A protein surface that mixes greasy methionines, exposed backbone and basic side chains poses a problem of balance: a binder must bury nonpolar area without leaving polar groups stranded away from water. The target here, a nitroreductase family deazaflavin-dependent oxidoreductase from Actinopolymorpha alba, offered such a mixture, and the binder was a nanobody (VHH). All structures, and the effect of every sequence change, were inferred by computation rather than measured.

Target sequence: MRRGRGKLMGMDVLILHTVGRRSGQPRETPVTWFADGEDARLIVASGGGSLHPDWYVNLMAHPDRASIELPGQEAVSVTPHRLDGVDREQAWQRVAAAQPRMAKYQSRSNREYPVIRLTLR

Starting nanobody: QVQLQESGGGLVQAGGSLRVSCAASGRTLFLASMAWFRQAPGKEREFLAAMDFLELTDYGDSVRGRFTISRDYAKNSVDLQLDGLRPEDTAVYYCAARLTMTDDFSPEEFKYWGQGTQVTVSS

Folding the sequences together gives this model.
């Protein structure tokens, strides 16, 4: 996240810190997030067209090296959980309600967007 | 102020592939909605592909299935992969940006433009 700003066009944004799947080099990616109760945040790997975005691949390859930076705060370590089944369905309903564009684009896509729950470690 | 710079154009044989890249000054690239357009001699600027900051993508009908827009996180660029190139794809390819999120991809909706990169496809 750019310092001092928590929203872009009315959407919540964080800076996701990962390391490259193969290189191990640090990566920073601004990612929109959705609330998941009081203690967790959802991020959605909607980018990359027919392929998953690099940040998702890096995150899943090195989940123990993940942290997030929220506005005005230092980076904090998180644990990512790729949701499946009923958990994914419930989380997706909240994402689609908050941002209908996600549902519109998912309906056009030939891949199911991964939904990842981030919890503080 | 956003400045955009295209790269990766060139000469390629029909059926070939090329990747064009769009870099923006600073870190503003990831906060903007980005698009690729092209303009062939004597024709109007044509929308090719767009990616917003949610990384949701749209494609023009003429290039759907052949061109792929993507973000290169290591280079902080938004790229367009051009596959199955034909002589009709010969044009100047332009990167454009805006700070709005709409479904209107008319060139008038984009505030910032690069100077363009030439792609030439020989038969």
């Amino acid at each position: 996240m750019r310092r001092g700003r928590g929203k872009l066009m009315g959407m919540d944004v964080l800076i996701l810190h990962t390391v490259g799947r193969r290189s191990g080099q640090p990566r920073e990616t601004p990612v929109t997030w959705f609330a998941d109760g009081e203690d967790a945040r959802l991020i959605v790997a909607s980018g990359g067209g027919s392929l998953h975005p690099d940040w998702y691949v890096n995150l899943m390859a090195h989940p123990d090296r993940a942290s997030i930076e929220l506005p005005g705060q230092e980076a904090v370590s998180v644990t990512p959980h790729r949701l499946d089944g009923v958990d994914r369905e419930q989380a997706w309903q909240r994402v689609a309600a908050a941002q209908p564009r996600m549902a519109k684009y998912q309906s056009r896509s030939n891949r199911e967007y991964p939904v990842i729950r981030l919890t503080l470690r | 102020q956003v400045q955009l710079q295209e790269s990766g154009g060139g000469l390629v044989q029909a059926g070939g592939s090329l990747r064009v890249s769009c870099a923006a000054s600073g870190r503003t690239l990831f906060l903007a909605s980005m698009a690729w357009f092209r303009q062939a001699p004597g024709k109007e600027r044509e929308f090719l592909a767009a990616m917003d900051f949610l990384e949701l993508t749209d494609y023009g009908d003429s290039v759907r299935g052949r061109f792929t827009i993507s973000r290169d996180y290591a280079k902080n660029s938004v790229d367009l992969q051009l596959d199955g190139l034909r002589p009709e794809d010969t044009a100047v390819y332009y990167c454009a940006a805006r700070l709005t999120m709409t479904d209107d991809f008319s060139p008038e909706e984009f505030k910032y433009w690069g100077q363009g990169t030439q792609v030439t496809v020989s038969s």

Residues were numbered sequentially along each chain, without an antibody scheme. Each design was built on and compared with the best so far, the incumbent, and substitutions always refer to the binder. The starting nanobody could not be placed on the target with confidence.

With F53H+D103L, the predicted interaction was undermined. These substitutions put a more polar ring in CDR2 and removed a negative charge from CDR3. The placement stayed uncertain, so no contact could explain the decline.

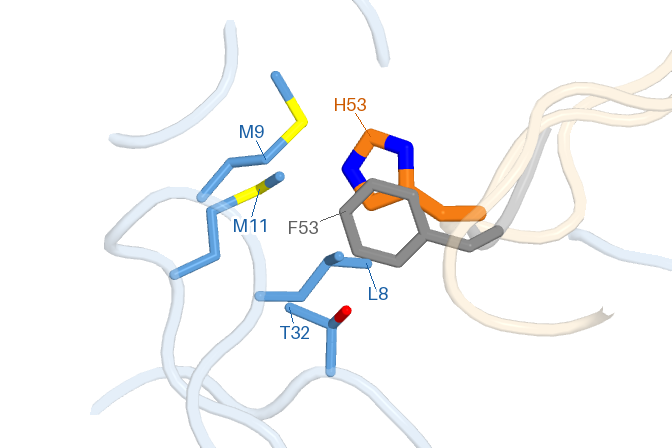
F53H is shown near target Leu8, Met9, Met11 and Thr32, with the old side chain gray, the new one orange and target residues blue, as in all close-ups. Each close-up shows one of several predicted models, with close polar atoms joined by dashes; the discussion ignores those that don't recur across predictions.

For S33T+L56I, the predicted outcome was a loss of affinity. Both were conservative changes that added a branch near the backbone, in CDR1 and CDR2 respectively, and no dependable binding mode emerged.

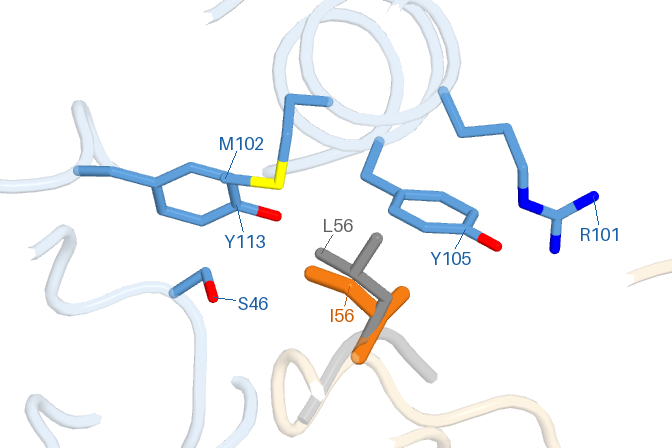
L56I is shown with target Ser46, Arg101, Met102, Tyr105 and Tyr113.

Once the binder acquired R27E+D58Y, the complex was expected to be less stable. A charge was reversed in CDR1 and an acid in CDR2 became aromatic, but the model was too uncertain to assign a cause.

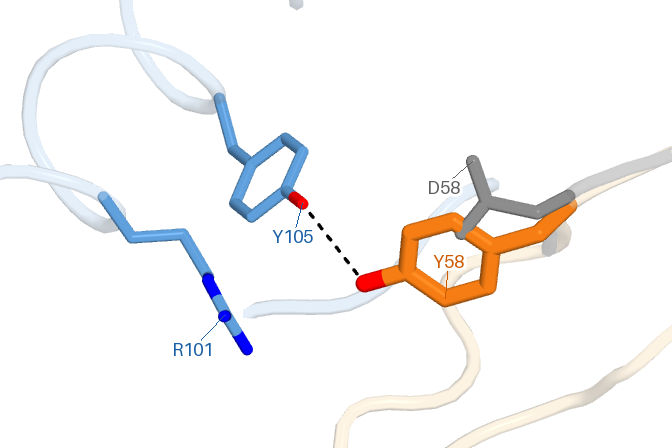
D58Y is shown with target Arg101 and Tyr105, the old binder laid onto the new pose.

The computed affinity conferred by L54M+E55M trailed that of the incumbent. Adjacent flexible, nonpolar side chains in CDR2, one replacing an acid, left the nanobody without a settled position.

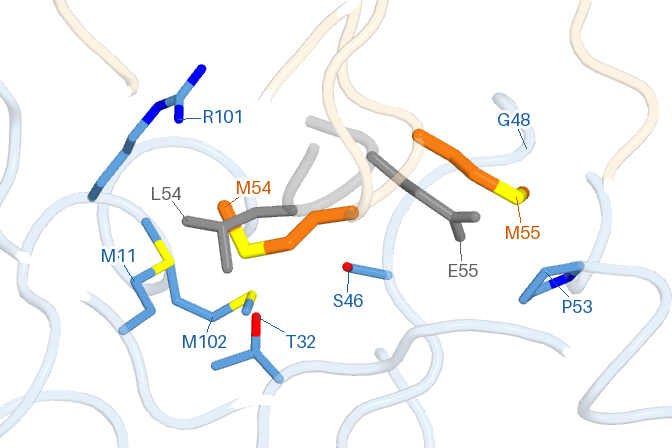
L54M+E55M is shown with target Met11, Thr32, Ser46, Gly48, Pro53, Arg101 and Met102.

For the F53W+L54W variant, predicted binding deteriorated. The tryptophans gave CDR2 much more aromatic surface, yet the added bulk produced no credible interface.

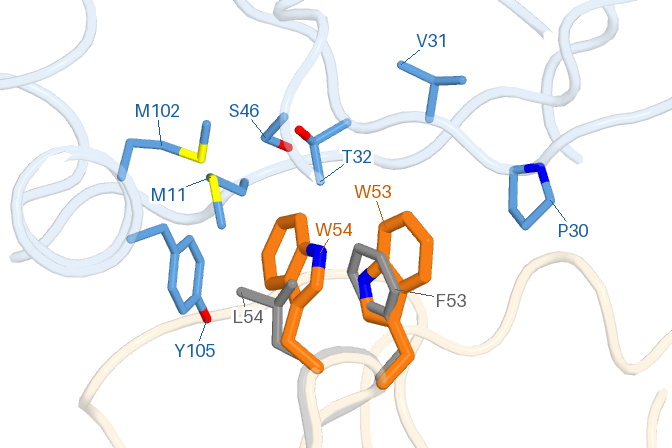
F53W+L54W is shown with target Met11, Pro30, Val31, Thr32, Ser46, Met102 and Tyr105, the old binder laid onto the new pose.

D58F+L99F undermined the modelled interaction. Phenylalanine replaced an acid in CDR2 and an aliphatic residue in CDR3, and the docking remained unresolved.

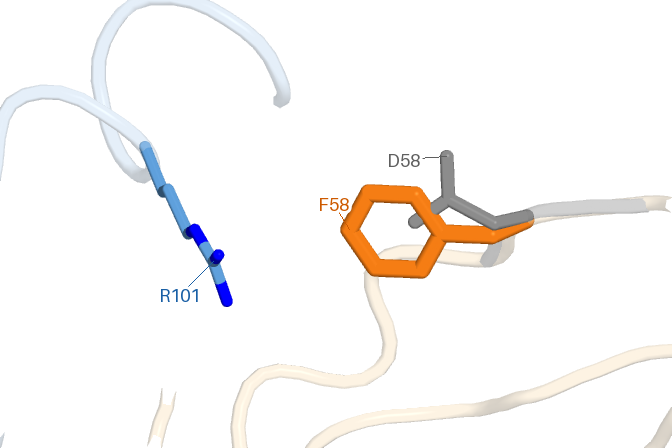
D58F is shown with target Arg101, the old binder laid onto the new pose.

For F30H+L31I, the prediction was essentially no change in affinity. This CDR1 pair made one ring more polar and rearranged a branched chain. A tie between poorly placed binders said little about either position, and the incumbent was kept.

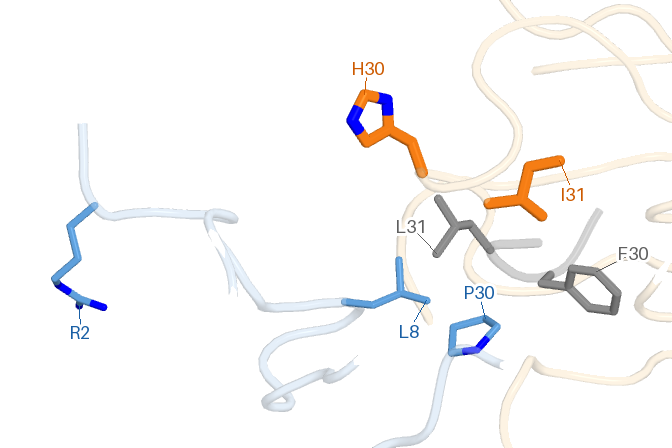
F30H+L31I is shown with target Arg2, Leu8 and Pro30.

With T100S+M101R in the binder, a less stable complex was predicted. CDR3 lost a methyl group and exchanged a nonpolar chain for a cation, again without trustworthy contacts to interpret.

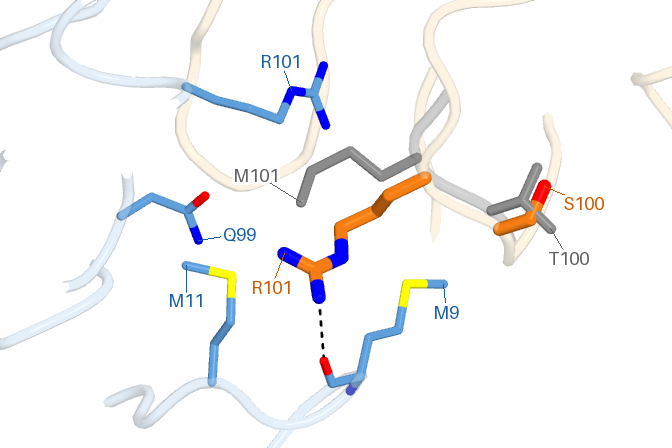
T100S+M101R is shown with target Met9, Met11, Gln99 and Arg101.

The expected affinity of L56F+L99R fell below that of the incumbent, still the starting sequence. An aromatic ring in CDR2 combined with a positive charge in CDR3 left the orientation undetermined.

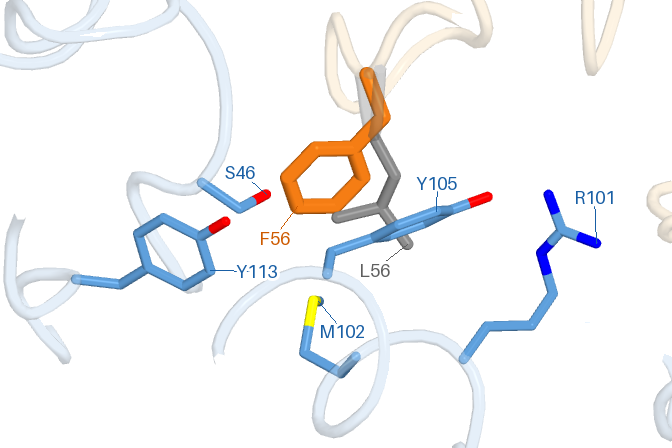
L56F is shown with target Ser46, Arg101, Met102, Tyr105 and Tyr113.

For L56N+M101Y, predicted binding improved greatly, and a confident pose appeared. In CDR2, Asn56 hydrogen-bonded to target Ser46 and the backbone of Gly47 while resting against Tyr105. In CDR3, Tyr101 lay against target Met9 and Met11 and made a backbone hydrogen bond to target Arg101. An amide is close to leucine in size but can satisfy polar groups, which plausibly suited this loop, although this design alone could not divide the credit. Both substitutions were carried forward.

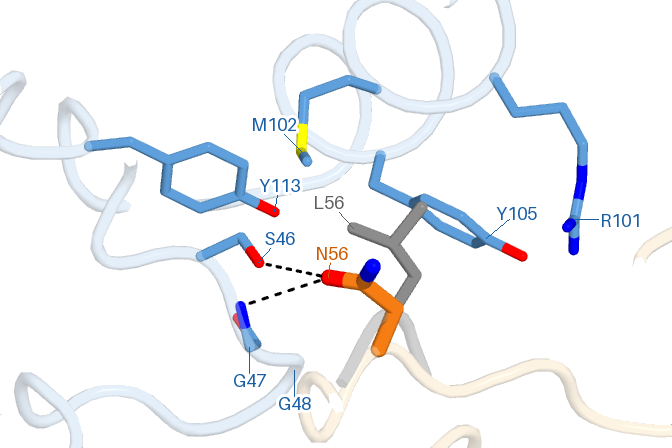
L56N is shown with target Ser46, Gly47, Gly48, Arg101, Met102, Tyr105 and Tyr113.

L99R+Y101M reinforced the computed interaction and gave a new incumbent. Arg99, like the leucine before it, only grazed target Met9. The restored Met101 kept contact with target Met11 and paired backbone to backbone with Met9, while the backbone hydrogen bond to target Arg101 was lost. Binder Phe30, Ala32 and Phe53 gained contact with Met9, whereas binder Leu31 left target Leu8 and Pro30, and binder Asp103 lost its salt bridge to Lys104.

The flexible methionine may have let the loops settle around Met9, but its effect was not isolated. Tyr101 was evidently dispensable. This design also differed from the earlier L56F+L99R only at position 56, showing that the predictions strongly preferred asparagine to phenylalanine there.

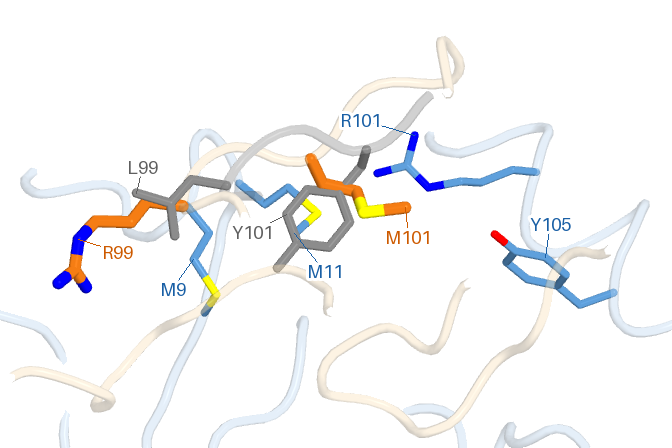
L99R+Y101M is shown with target Met9, Met11, Arg101 and Tyr105.

For L54E, the predicted outcome was a gain of affinity. Leu54 in CDR2 had simply leaned on Thr32 in a target strand, whereas Glu54 hydrogen-bonded to both its side chain and its backbone. Binder Phe53 lost its own contact with Thr32. A carboxylate can accept hydrogen bonds from hydroxyl and amide groups, and this polar match probably outweighed the lost packing. Glu54 joined the incumbent.

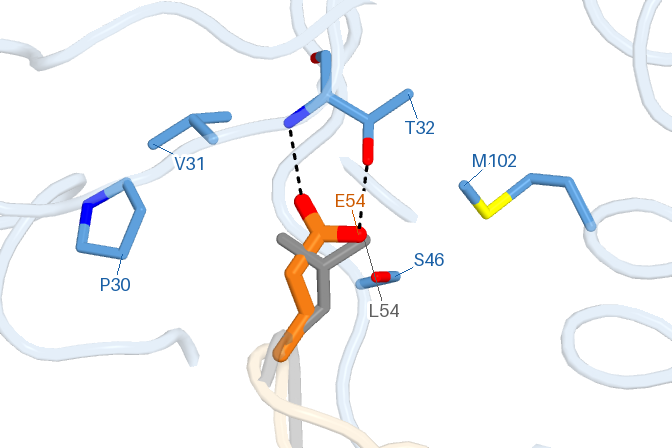
L54E is shown with target Pro30, Val31, Thr32, Ser46 and Met102.

Given E54F+N56L, the complex was expected to be far less stable, and it no longer had a reliable pose. Neither nonpolar side chain could reproduce the hydrogen bonds of Glu54 to target Thr32 or of Asn56 to target Ser46 and Gly47. Removing both anchors was the likely cause, though their shares could not be separated.

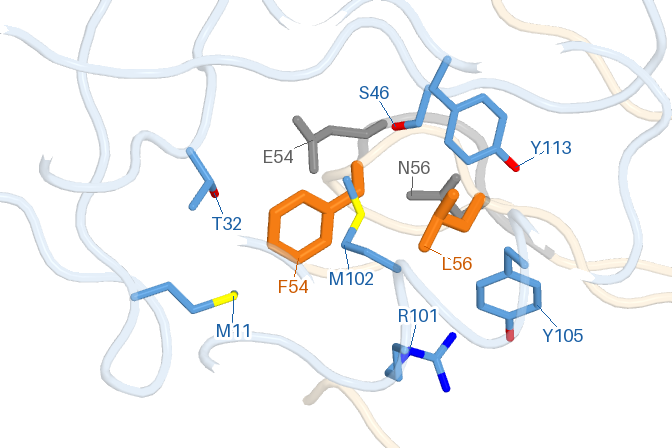
E54F+N56L is shown with target Met11, Thr32, Ser46, Arg101, Met102, Tyr105 and Tyr113.

The modelled affinity conferred by F30L+E54I trailed far behind that of the incumbent, and the placement became uncertain although Asn56 remained. Phe30 in CDR1 had only brushed target Leu8 and Met9, so suspicion fell on losing the bonds from Glu54 to target Thr32. However, leucine at 54 had supported a confident pose, so the branching of isoleucine or the CDR1 change may also have mattered.

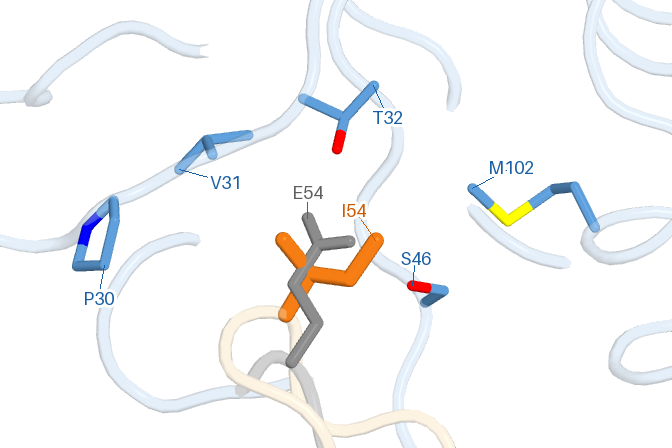
E54I is shown with target Pro30, Val31, Thr32, Ser46 and Met102.

For the R99F variant, predicted binding persisted almost unchanged. Phe99 packed against target Met9, which the arginine had scarcely reached. Binder Leu31 regained contact with target Leu8, and binder Met101 made a backbone hydrogen bond to target Arg101. These additions brought no clear benefit, suggesting a permissive position at the rim of the interface. Arg99 was retained.

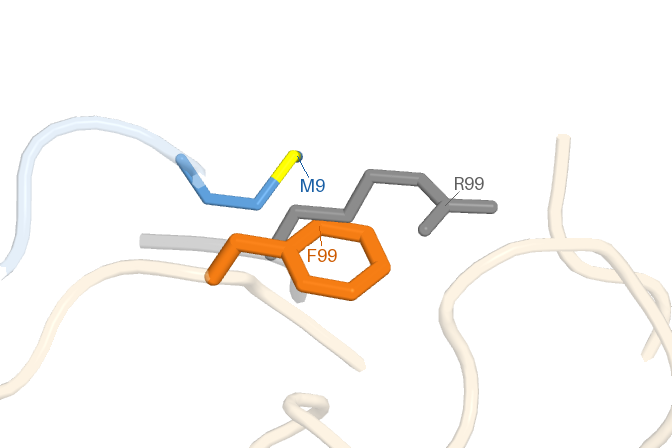
R99F is shown with target Met9.

N56Y+T57Y severely undermined the predicted interaction, and the pose shifted. Tyr56 still hydrogen-bonded to target Ser46 and packed against Ser46, Met102 and Tyr105, but the bond to the Gly47 backbone was gone. Tyr57 made a backbone hydrogen bond to target Arg108, where Thr57 had only skimmed Tyr105 and Arg108.

Elsewhere, binder Phe53 lost contact with target Met11, Glu55 lost its backbone pairing with target Gly48, and Asp58 stopped packing on target Tyr105. The two large rings seemingly pushed CDR2 out of position, so new local contacts came at the expense of the wider interface.

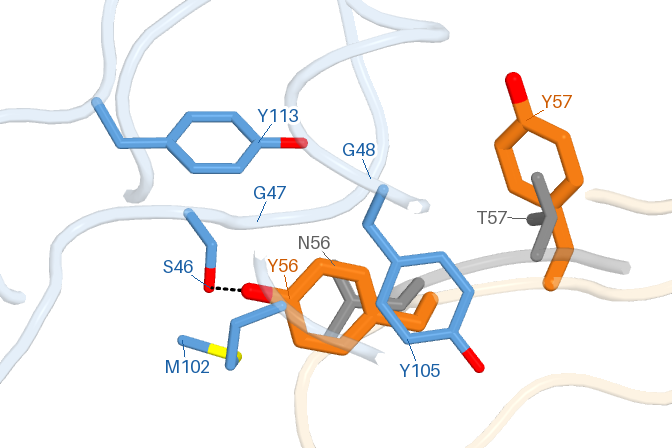
N56Y+T57Y is shown with target Ser46, Gly47, Gly48, Met102, Tyr105 and Tyr113.

For E54F+N56F, the prediction was a large loss of affinity, with no well-defined binding mode. Phenyl rings offered nothing to replace the side-chain hydrogen bonds to target Thr32, Ser46 and Gly47. Alongside E54F+N56L, this suggested that neither aromatic nor aliphatic bulk could stand in for the polar pair.

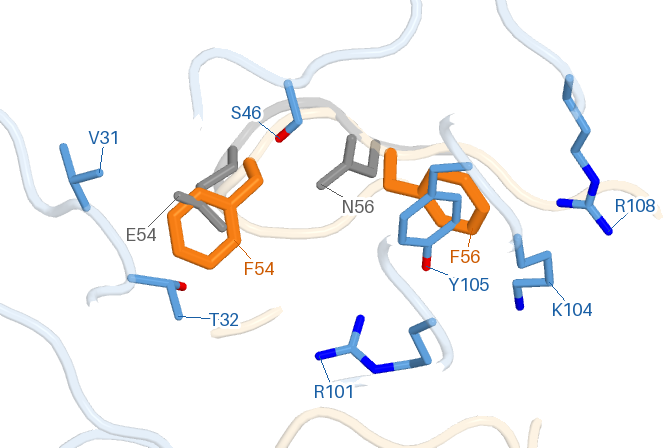
E54F+N56F is shown with target Val31, Thr32, Ser46, Arg101, Lys104, Tyr105 and Arg108, the variant laid onto the earlier design's pose.

Once the binder carried F53L+D103P, the modelled complex was much less stable and its pose moved. Phe53 in CDR2 had spanned target Met9, Met11, Val13 and Pro30; the smaller leucine touched Val13, Pro30 and Val31 but neither methionine. In CDR3, Asp103 had packed on target Arg101 and, in the incumbent, again formed a salt bridge with Lys104. Pro103 instead touched target Pro100 and made a backbone hydrogen bond to Arg101.

Binder Leu29 and Phe30 picked up contacts with target Ile15 and Pro71, respectively, but Glu54 lost its bonds to target Thr32 and Glu55 its pairing with Gly48. The smaller hydrophobic anchor, the missing charge or the rigidity of proline could each have contributed.

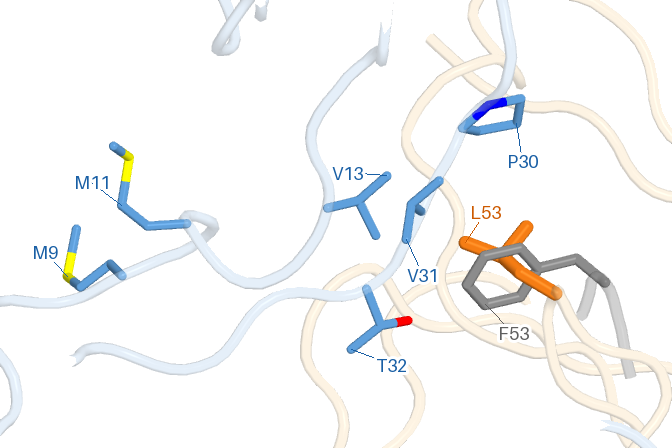
F53L is shown with target Met9, Met11, Val13, Pro30, Val31 and Thr32.

The best design overall was the starting nanobody with L54E+L56N+L99R. It had a confidently modelled interface and was predicted to bind far better than the start.

Final sequence: QVQLQESGGGLVQAGGSLRVSCAASGRTLFLASMAWFRQAPGKEREFLAAMDFEENTDYGDSVRGRFTISRDYAKNSVDLQLDGLRPEDTAVYYCAARRTMTDDFSPEEFKYWGQGTQVTVSS

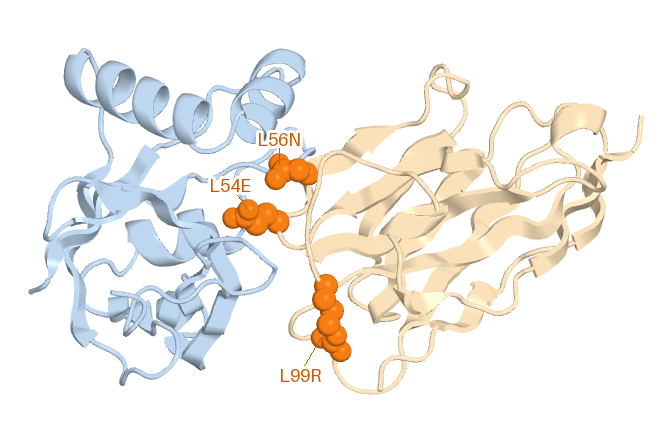
The whole final complex is shown with the target pale blue, the binder pale orange and the side chains that differ from the start as orange spheres.

The predictions favored an interface carried mainly by CDR2, with the clearest evidence for two polar residues. Position 54 did best with a glutamate accepting hydrogen bonds from target Thr32, and position 56 with a compact amide bonding to target Ser46 and Gly47. Between them, the backbone of binder Glu55 paired with target Gly48.

Nonpolar side chains were favored against the target's hydrophobic patch, with binder Phe53 covering Met9, Met11, Val13 and Pro30, supported by binder Ala32 and Met101. Acids faced the basic helix: binder Asp52 paired with target Arg101, Asp58 with Lys104 and Arg108 while also bonding to Tyr105, and Asp103 with Lys104. These roles rested on modelled contacts and paired substitutions rather than isolated tests. Position 99 accepted either arginine or phenylalanine.

The predictions disfavored designs that replaced the polar residues at 54 and 56 with hydrophobic ones, crowded 56 and 57 with large rings, or gave up Phe53 and Asp103 together. Matching each part of the site with its own chemistry appeared to count for more than adding nonpolar surface.